Biochemist: The target is an XcyI family restriction endonuclease from Cyanophyceae: MLANHTSILFSSEPDISLLSNQGTTVGVIEVKGGADPAGALERYGAAKKSFESAFRKNSEVRTILVASCITSEVHTRIQNDSTISAYFNLTEILSENSRQYDSFIQEVFSLLQA

The starting antibody Fv, numbered sequentially along its heavy (HC) and light (LC) chains, is: VH: QVQLVQSGAEVKKPGSSVKVSCKASGGSLSEDIVSWVRQAPGQGLEWMGGIEPSYGKTNYAQKFQGRVTITADESSAYMELSSLRSEDTAVYYCATELEYGPKQALGYWGQGTLVTVSS VL: DIQMTQSPSTLSASVGDRVTITCRASQNVEVNLAWYQQKPGKAPNLLIYKAKFRHTGVPSRFSGSGSGTEFTLTISSLQPDDLATYYCQQTSEFYTFGQGTKVEVK

The two are predicted to dock like this:
Amino acid sequence: MLANHTSILFSSEPDISLLSNQGTTVGVIEVKGGADPAGALERYGAAKKSFESAFRKNSEVRTILVASCITSEVHTRIQNDSTISAYFNLTEILSENSRQYDSFIQEVFSLLQA
Amino acid sequence: QVQLVQSGAEVKKPGSSVKVSCKASGGSLSEDIVSWVRQAPGQGLEWMGGIEPSYGKTNYAQKFQGRVTITADESSAYMELSSLRSEDTAVYYCATELEYGPKQALGYWGQGTLVTVSS
Amino acid sequence: DIQMTQSPSTLSASVGDRVTITCRASQNVEVNLAWYQQKPGKAPNLLIYKAKFRHTGVPSRFSGSGSGTEFTLTISSLQPDDLATYYCQQTSEFYTFGQGTKVEVK
């Protein structure tokens, strides 16, 4: 439990849940570390299933994909996917000097109202 | 947090050109798609064109094709509009979005640059 | 080019009213639609992206819906601070704005 009574929950699905002070899941994060382009579509599909489940429980949930490898085909699918609110490159968010790191932190803190 | 600072207001004669600059304060535009949007007095927003950070690929609205040139370097973007007419009097905005973001929406805006074209 | 048509052009409502603005695309843009608020003398601010997601810091009274060719922006309880002009923008192919909806608070 954080100082403002929000919570971050780690589990197997979704990988990370962001909980409000009322216990509502306000965000979910799926982390896909595979670097091979051939598996990118399958990794996207797995994350999408998790997001669809979270969306059914809370229609306003924020769904965040963090992945090492996104092909141009998967990127196009993400742009048109109404179940994904944000996407970040895993390597970029591990670098504290990137625009993606700053954006990711801002998104998470906004959901936790920090 | 990106802040976009644009060059100052300009007064131009018909037939001349104007070049408006847009600078990222305390950062770079190397990961951003930069768009230029104008607004004539009392009118709506009009997208003019944009430039992608990779290889400087540009796209222009058909209305401005042939008169607008958009360029960029690592920290700044520029929009040049030629053969100015009185109808080009407007506030010109730069606005950006992350190339790798799923948002496809202009999240950061400059303060605007008034360009007045009068004879 | 994809044409975007907003309605109404001007809207006047009382504080607390539910306000709905609609935007129609001339062809399918899927969910690639954004909403902006512009107050007099200021640059526009992003409100909604991908038809329904609120941008960081946007109050929860703002919501978006729709897909394909028809989209709505709803303000659930109009506040005095919501005096502004609102624009939709498709971001599917070359970015095209609607003509705007001016909201006046009574």

Structural biologist: All structures and binding effects here are predictions, not experimental findings.

Biochemist: The first mutant has arginine in place of HC Ser28, asparagine in place of HC Tyr100 and methionine in place of LC Phe53. The first two only graze the target; the phenylalanine rests on target Arg62, Ile84 and Ser85. Keep, cut or indifferent?

Structural biologist: Cut; predicted binding worsens greatly. No reliable pose emerges, so the cause is unclear.

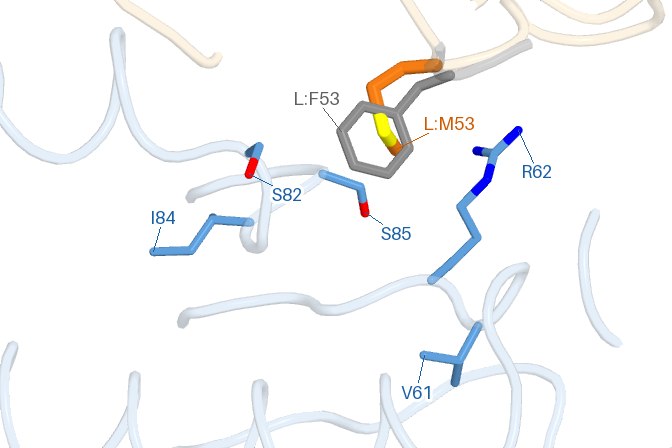
Methionine (orange) in place of LC Phe53 (gray), overlaid on the earlier pose beside target Arg62, Ile84 and Ser85 (blue). Throughout, dashed lines are the polar contacts of just the one model drawn; the text counts only contacts that most of the models share.

Biochemist: Next come tryptophan in place of HC Pro102, tyrosine in place of LC Lys50 and threonine in place of LC Lys52. Proline touches target Ala86, Lys50 hydrogen-bonds to the backbone of Ile78, Asp81 and Ile84, and Lys52 contacts Phe55 and Ser82. Does it bind better?

Structural biologist: No, it is predicted to be far worse, with no dependable placement. Tyrosine probably cannot reproduce lysine's three-way bonding.

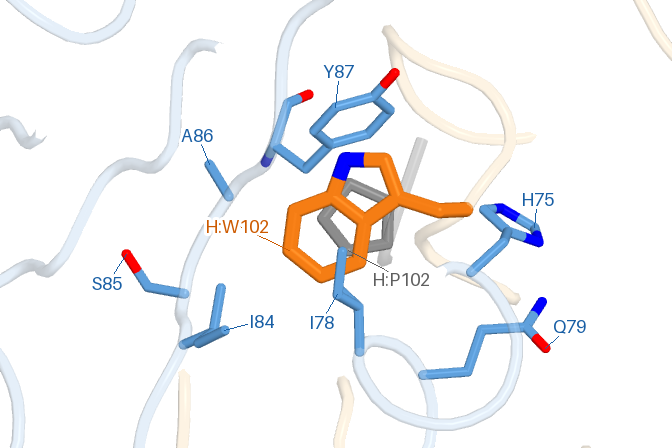
Tryptophan in place of HC Pro102, overlaid on the earlier pose near target Ala86 and Tyr87.

Biochemist: Take isoleucine in place of HC Pro102, again with tyrosine in place of LC Lys50. Is my colleague right that it binds more poorly?

Structural biologist: Yes, much more poorly in the prediction, and again without a trustworthy pose. Retaining LC Lys52 is no rescue.

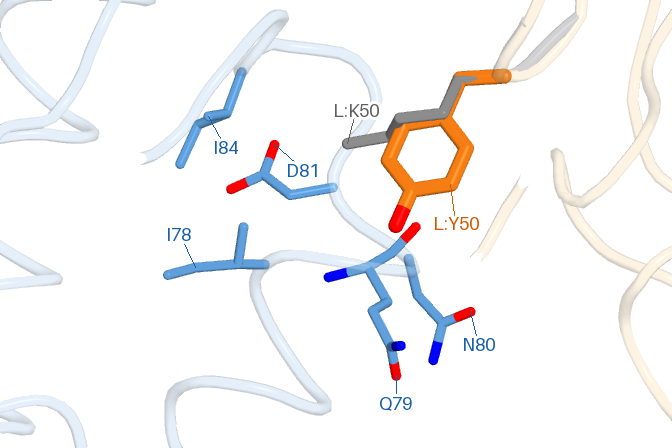
Tyrosine in place of LC Lys50, overlaid on the earlier pose near target Ile78, Asp81 and Ile84.

Biochemist: Now isoleucine in place of HC Glu31, phenylalanine in place of HC Tyr108 and leucine in place of LC Thr56. Glutamate touches target Arg99 near the like-charged Glu92, tyrosine brushes Arg99 and Gln106, and threonine meets Gln106. Help or hurt?

Structural biologist: Neither, by prediction. Leucine reaches target Gln106 and Glu107, while both HC replacements lack steady contact. Gains and losses may cancel.

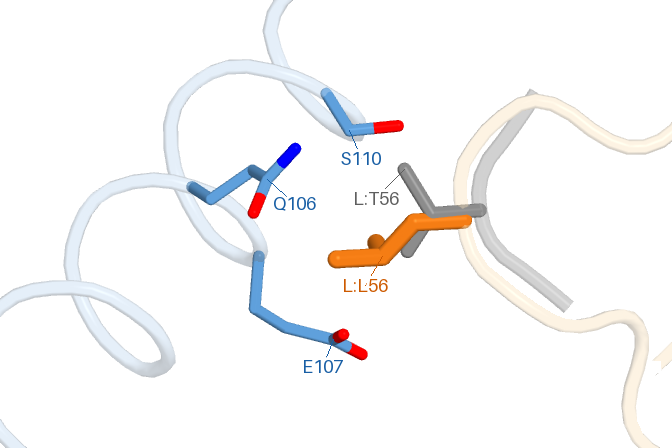
Leucine in place of LC Thr56, with target Gln106 and Glu107.

Biochemist: With glutamine in place of HC Glu99, which skims target His75, and asparagine in place of LC Thr56, is it stronger?

Structural biologist: No, computed binding is equivalent. Glutamine makes no lasting contact; asparagine trades target Gln106 for a hydrogen bond to Ser110. LC position 56 seems tolerant.

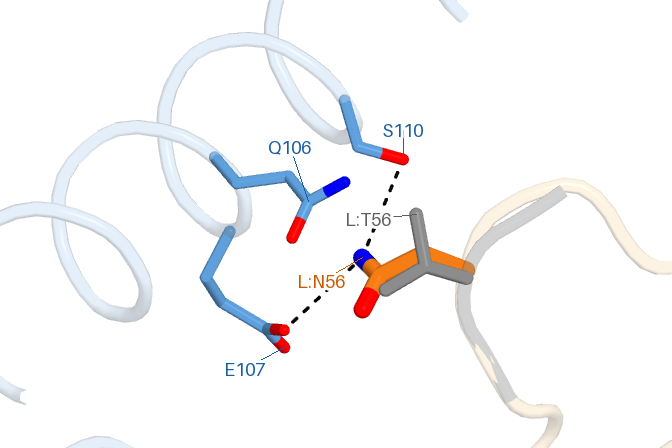
Asparagine in place of LC Thr56, with target Gln106 and Ser110.

Biochemist: Consider glutamine in place of HC Leu98, methionine in place of HC Gln104 and serine in place of LC Tyr49. The originals contact target Arg99, Gln79 and the Ser85 backbone, respectively. Affinity-enhancing or reducing?

Structural biologist: Expected to be reducing, with an uncertain pose. Serine may be too short to make tyrosine's hydrogen bond.

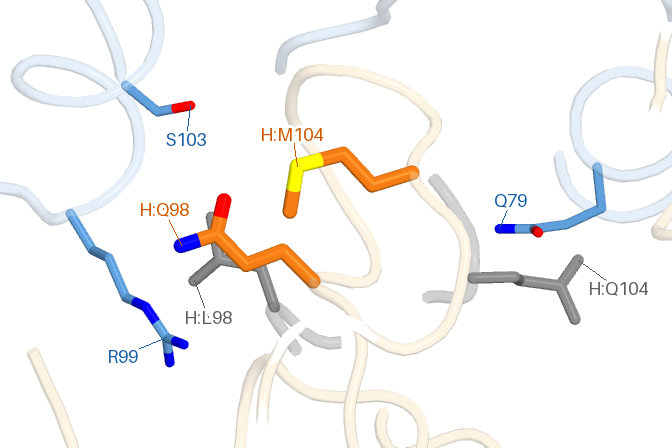
Glutamine in place of HC Leu98 and methionine in place of HC Gln104, with target Arg99 and Gln79.

Biochemist: Your call on aspartate in place of HC Glu99, alanine in place of HC Gly101, which has no steady contact, and isoleucine in place of the backbone-bonding LC Lys50?

Structural biologist: Cut; predicted binding falls steeply and no convincing pose remains. Every mutant lacking LC Lys50 fares this way, suggesting its amine anchors the target's backbone carbonyls, though it never changes alone.

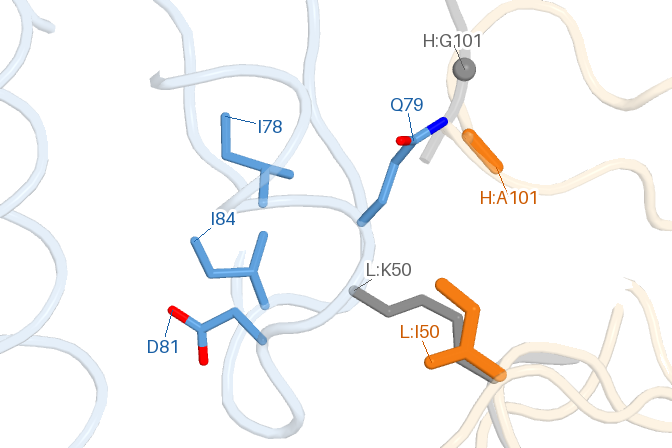
Isoleucine in place of LC Lys50 and alanine in place of HC Gly101, overlaid on the earlier pose near target Ile78 and Asp81.

Biochemist: In CDR-L1, LC Val31 leans on target Asn80 and LC Asn32 hydrogen-bonds to it. Is binding better with isoleucine and glutamine in their respective places?

Structural biologist: Yes, predicted binding improves, making this the running best. Both touch target Asn80, although the hydrogen bond goes. Isoleucine also reaches Ser82, so its extra carbon may cover that loop better.

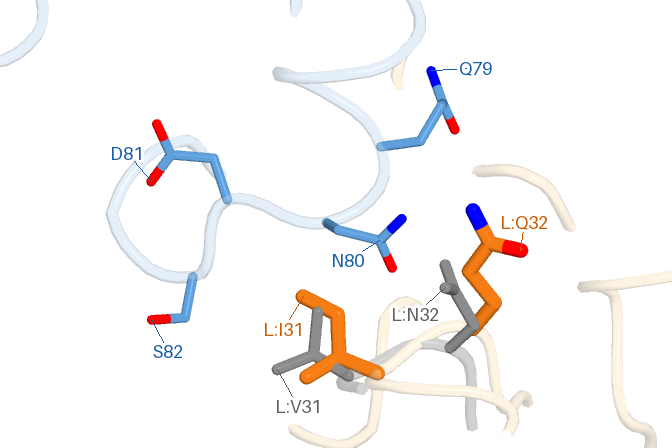
Isoleucine in place of LC Val31 and glutamine in place of LC Asn32, with target Asn80 and Ser82.

Biochemist: Onto that go glutamate in place of HC Asp32, phenylalanine in place of HC Tyr100 and lysine in place of LC Tyr49. Aspartate pairs with target Arg99, Tyr100 touches His75, and Tyr49 hydrogen-bonds to Arg62 and Ser85. My colleague expects poorer binding; do you?

Structural biologist: Yes, the prediction is far poorer. The salt bridge survives and phenylalanine finds target Tyr87 and Phe88, but lysine loses both hydrogen bonds, plausibly the main cost.

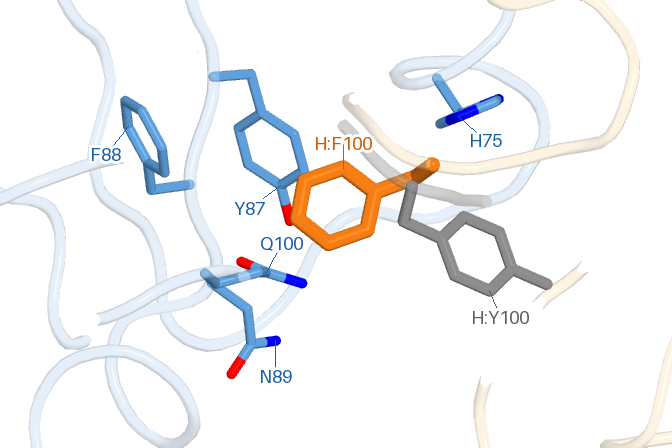
Phenylalanine in place of HC Tyr100, with target His75, Tyr87 and Phe88.

Biochemist: What about isoleucine in place of HC Ser28, glycine in place of LC Val29 and tyrosine in place of LC Phe53? The first two brush target Arg99 and Asn80; phenylalanine lies against Ile84 and Ser85. Help or hurt?

Structural biologist: They hurt predicted binding badly, leaving the pose unresolved. Glycine might loosen CDR-L1, but no contacts establish that.

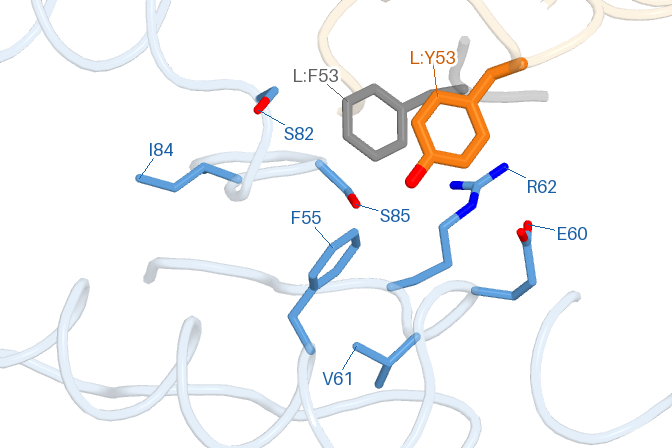
Tyrosine in place of LC Phe53, with target Ile84 and Ser85.

Biochemist: Next, aspartate in place of HC Glu99, leucine in place of HC Gly101 and asparagine in place of LC Glu30. Both HC residues hardly touch the target; Glu30 hydrogen-bonds to its Asn80. A stronger binder?

Structural biologist: Yes, modelled as stronger, and the new running best. HC Asp99 hydrogen-bonds to target Ser103 and, through its backbone, Gln100. Leucine covers Ala86, HC Tyr100 gains Ala86 and Phe88, and asparagine still touches Asn80. CDR-H3 apparently fits the target's helix and strand better.

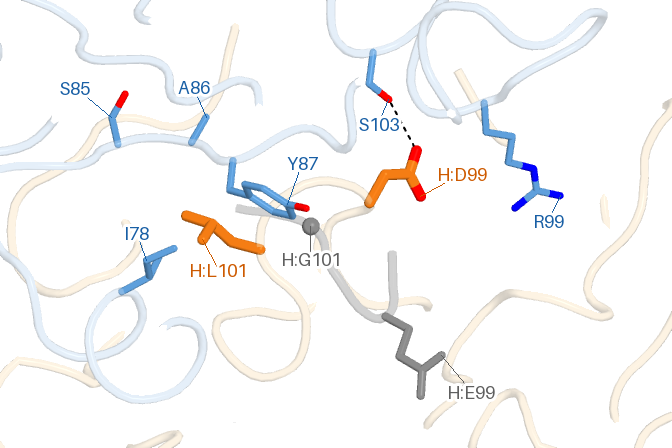
Leucine in place of HC Gly101 and aspartate in place of HC Glu99, with target Ala86 and Ser103.

Biochemist: Add threonine in place of HC Ser28, arginine in place of LC Lys52 and tryptophan in place of LC Phe53. Serine's backbone bonds to target Arg99, lysine bonds to Ser82, and phenylalanine now touches Phe55, Ser82, Ile84 and Ser85. Enhancing or reducing?

Structural biologist: Expected to be enhancing, so this becomes the running best. Threonine only grazes target Arg99. Arginine reaches Phe55 and the Ser59 backbone. Tryptophan extends to Val61 and Arg62 and bonds to the Ser82 backbone; its broad ring and NH probably suit this patch.

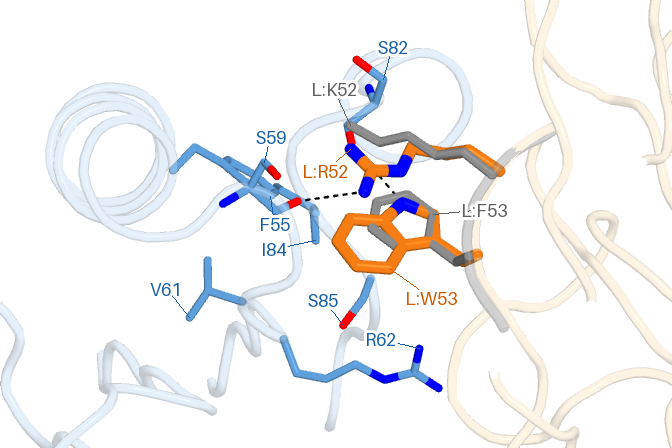
Tryptophan in place of LC Phe53 and arginine in place of LC Lys52, with target Phe55, Ser59 and Ser82.

Biochemist: Now tyrosine in place of both LC Asn30, currently hydrogen-bonded to target Asn80, and that LC Arg52. Keep or cut?

Structural biologist: Cut; computed binding drops sharply. The rings rest on target Asn80 and Ser82, but both hydrogen bonds and arginine's Phe55 contact vanish. Bulk seems a poor substitute.

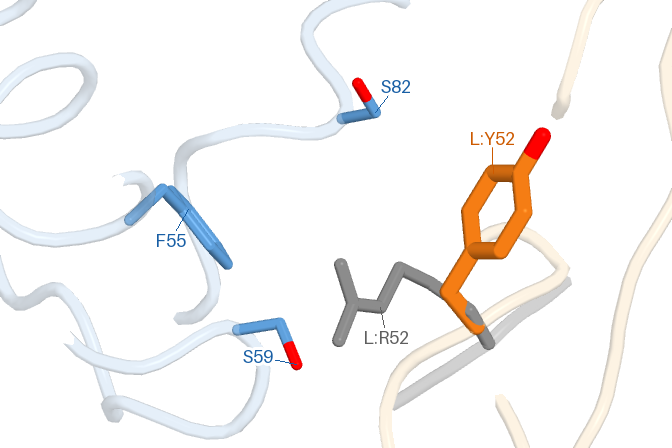
Tyrosine in place of LC Arg52, with target Phe55, Ser59 and Ser82.

Biochemist: Is binding better with threonine in place of HC Asp99, tyrosine in place of LC Gln32 and aspartate in place of LC Tyr49? The originals now hydrogen-bond to target Gln100 and Ser103, to Asn80, and to Ser85, respectively.

Structural biologist: No, far worse by prediction, with no credible pose. Disturbing three bonding sites together obscures which matters.

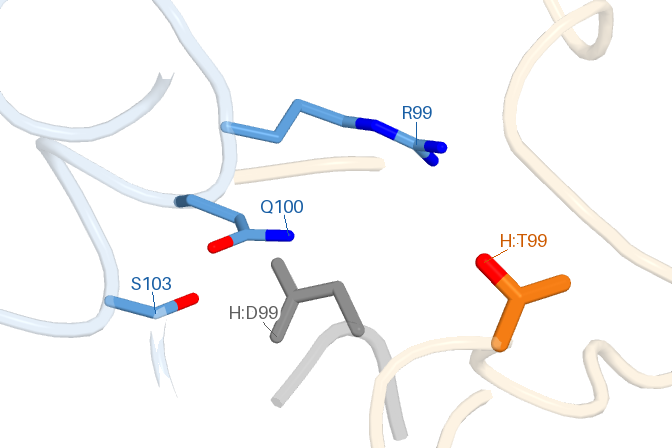
Threonine in place of HC Asp99, overlaid on the earlier pose near target Gln100 and Ser103.

Biochemist: Take lysine in place of HC Glu31, now without steady contact, and arginine in place of the hydrogen-bonding HC Asp99. Poorer binding, as my colleague thinks?

Structural biologist: Yes, predicted to be poorer. Lysine gains a salt bridge to target Glu92, but arginine loses aspartate's bonds, and neighbouring CDR-H3 contacts with Ala86 and Phe88 disappear, probably outweighing it.

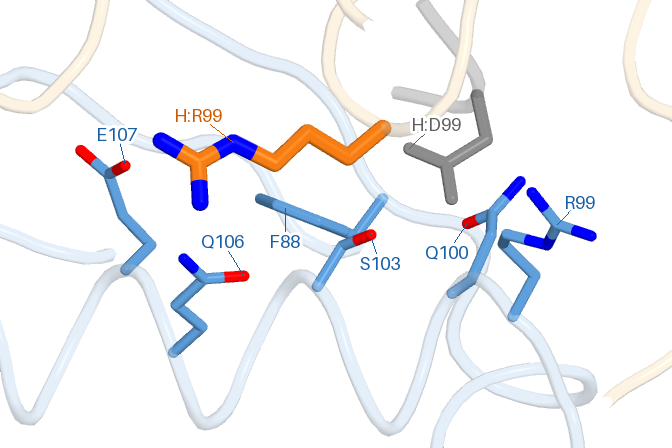
Arginine in place of HC Asp99, with target Gln100 and Ser103.

Biochemist: Which design is best overall?

Structural biologist: The one that introduces LC Trp53. Its predicted binding far exceeds the start's, with moderate confidence in the interface: VH: QVQLVQSGAEVKKPGSSVKVSCKASGGTLSEDIVSWVRQAPGQGLEWMGGIEPSYGKTNYAQKFQGRVTITADESSAYMELSSLRSEDTAVYYCATELDYLPKQALGYWGQGTLVTVSS VL: DIQMTQSPSTLSASVGDRVTITCRASQNVNIQLAWYQQKPGKAPNLLIYKARWRHTGVPSRFSGSGSGTEFTLTISSLQPDDLATYYCQQTSEFYTFGQGTKVEVK

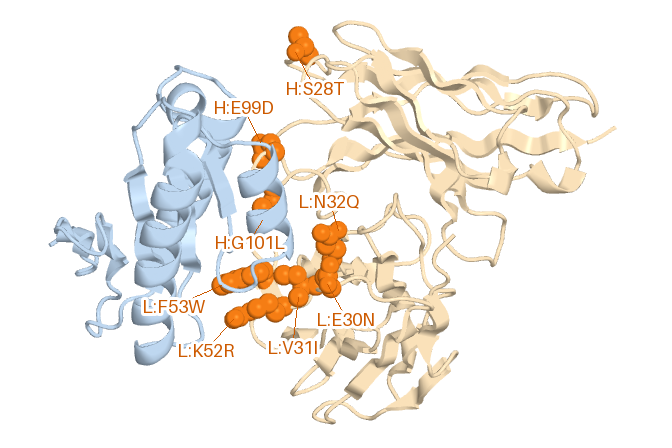
The final complex, with target pale blue, binder pale orange and changed side chains as orange spheres.

Biochemist: What does this target want?

Structural biologist: The predictions favor hydrogen-bond donors for its exposed loop backbones: LC Tyr49, Lys50, Arg52 and Trp53, the last also supplying broad packing. Around target Asn80 they favor amides at LC 30 and 32, with isoleucine between. HC Asp99 suits target Ser103, while HC Tyr100 and Leu101 cover the Ala86 strand. Salt bridges join HC Asp32 to target Arg99 and LC Arg54 to target Glu60.

They disfavor replacing LC Tyr49 or Lys50, and putting tyrosine at LC 30 and 52 or arginine at HC 99. Since replacements always come in groups, each individual preference remains an inference.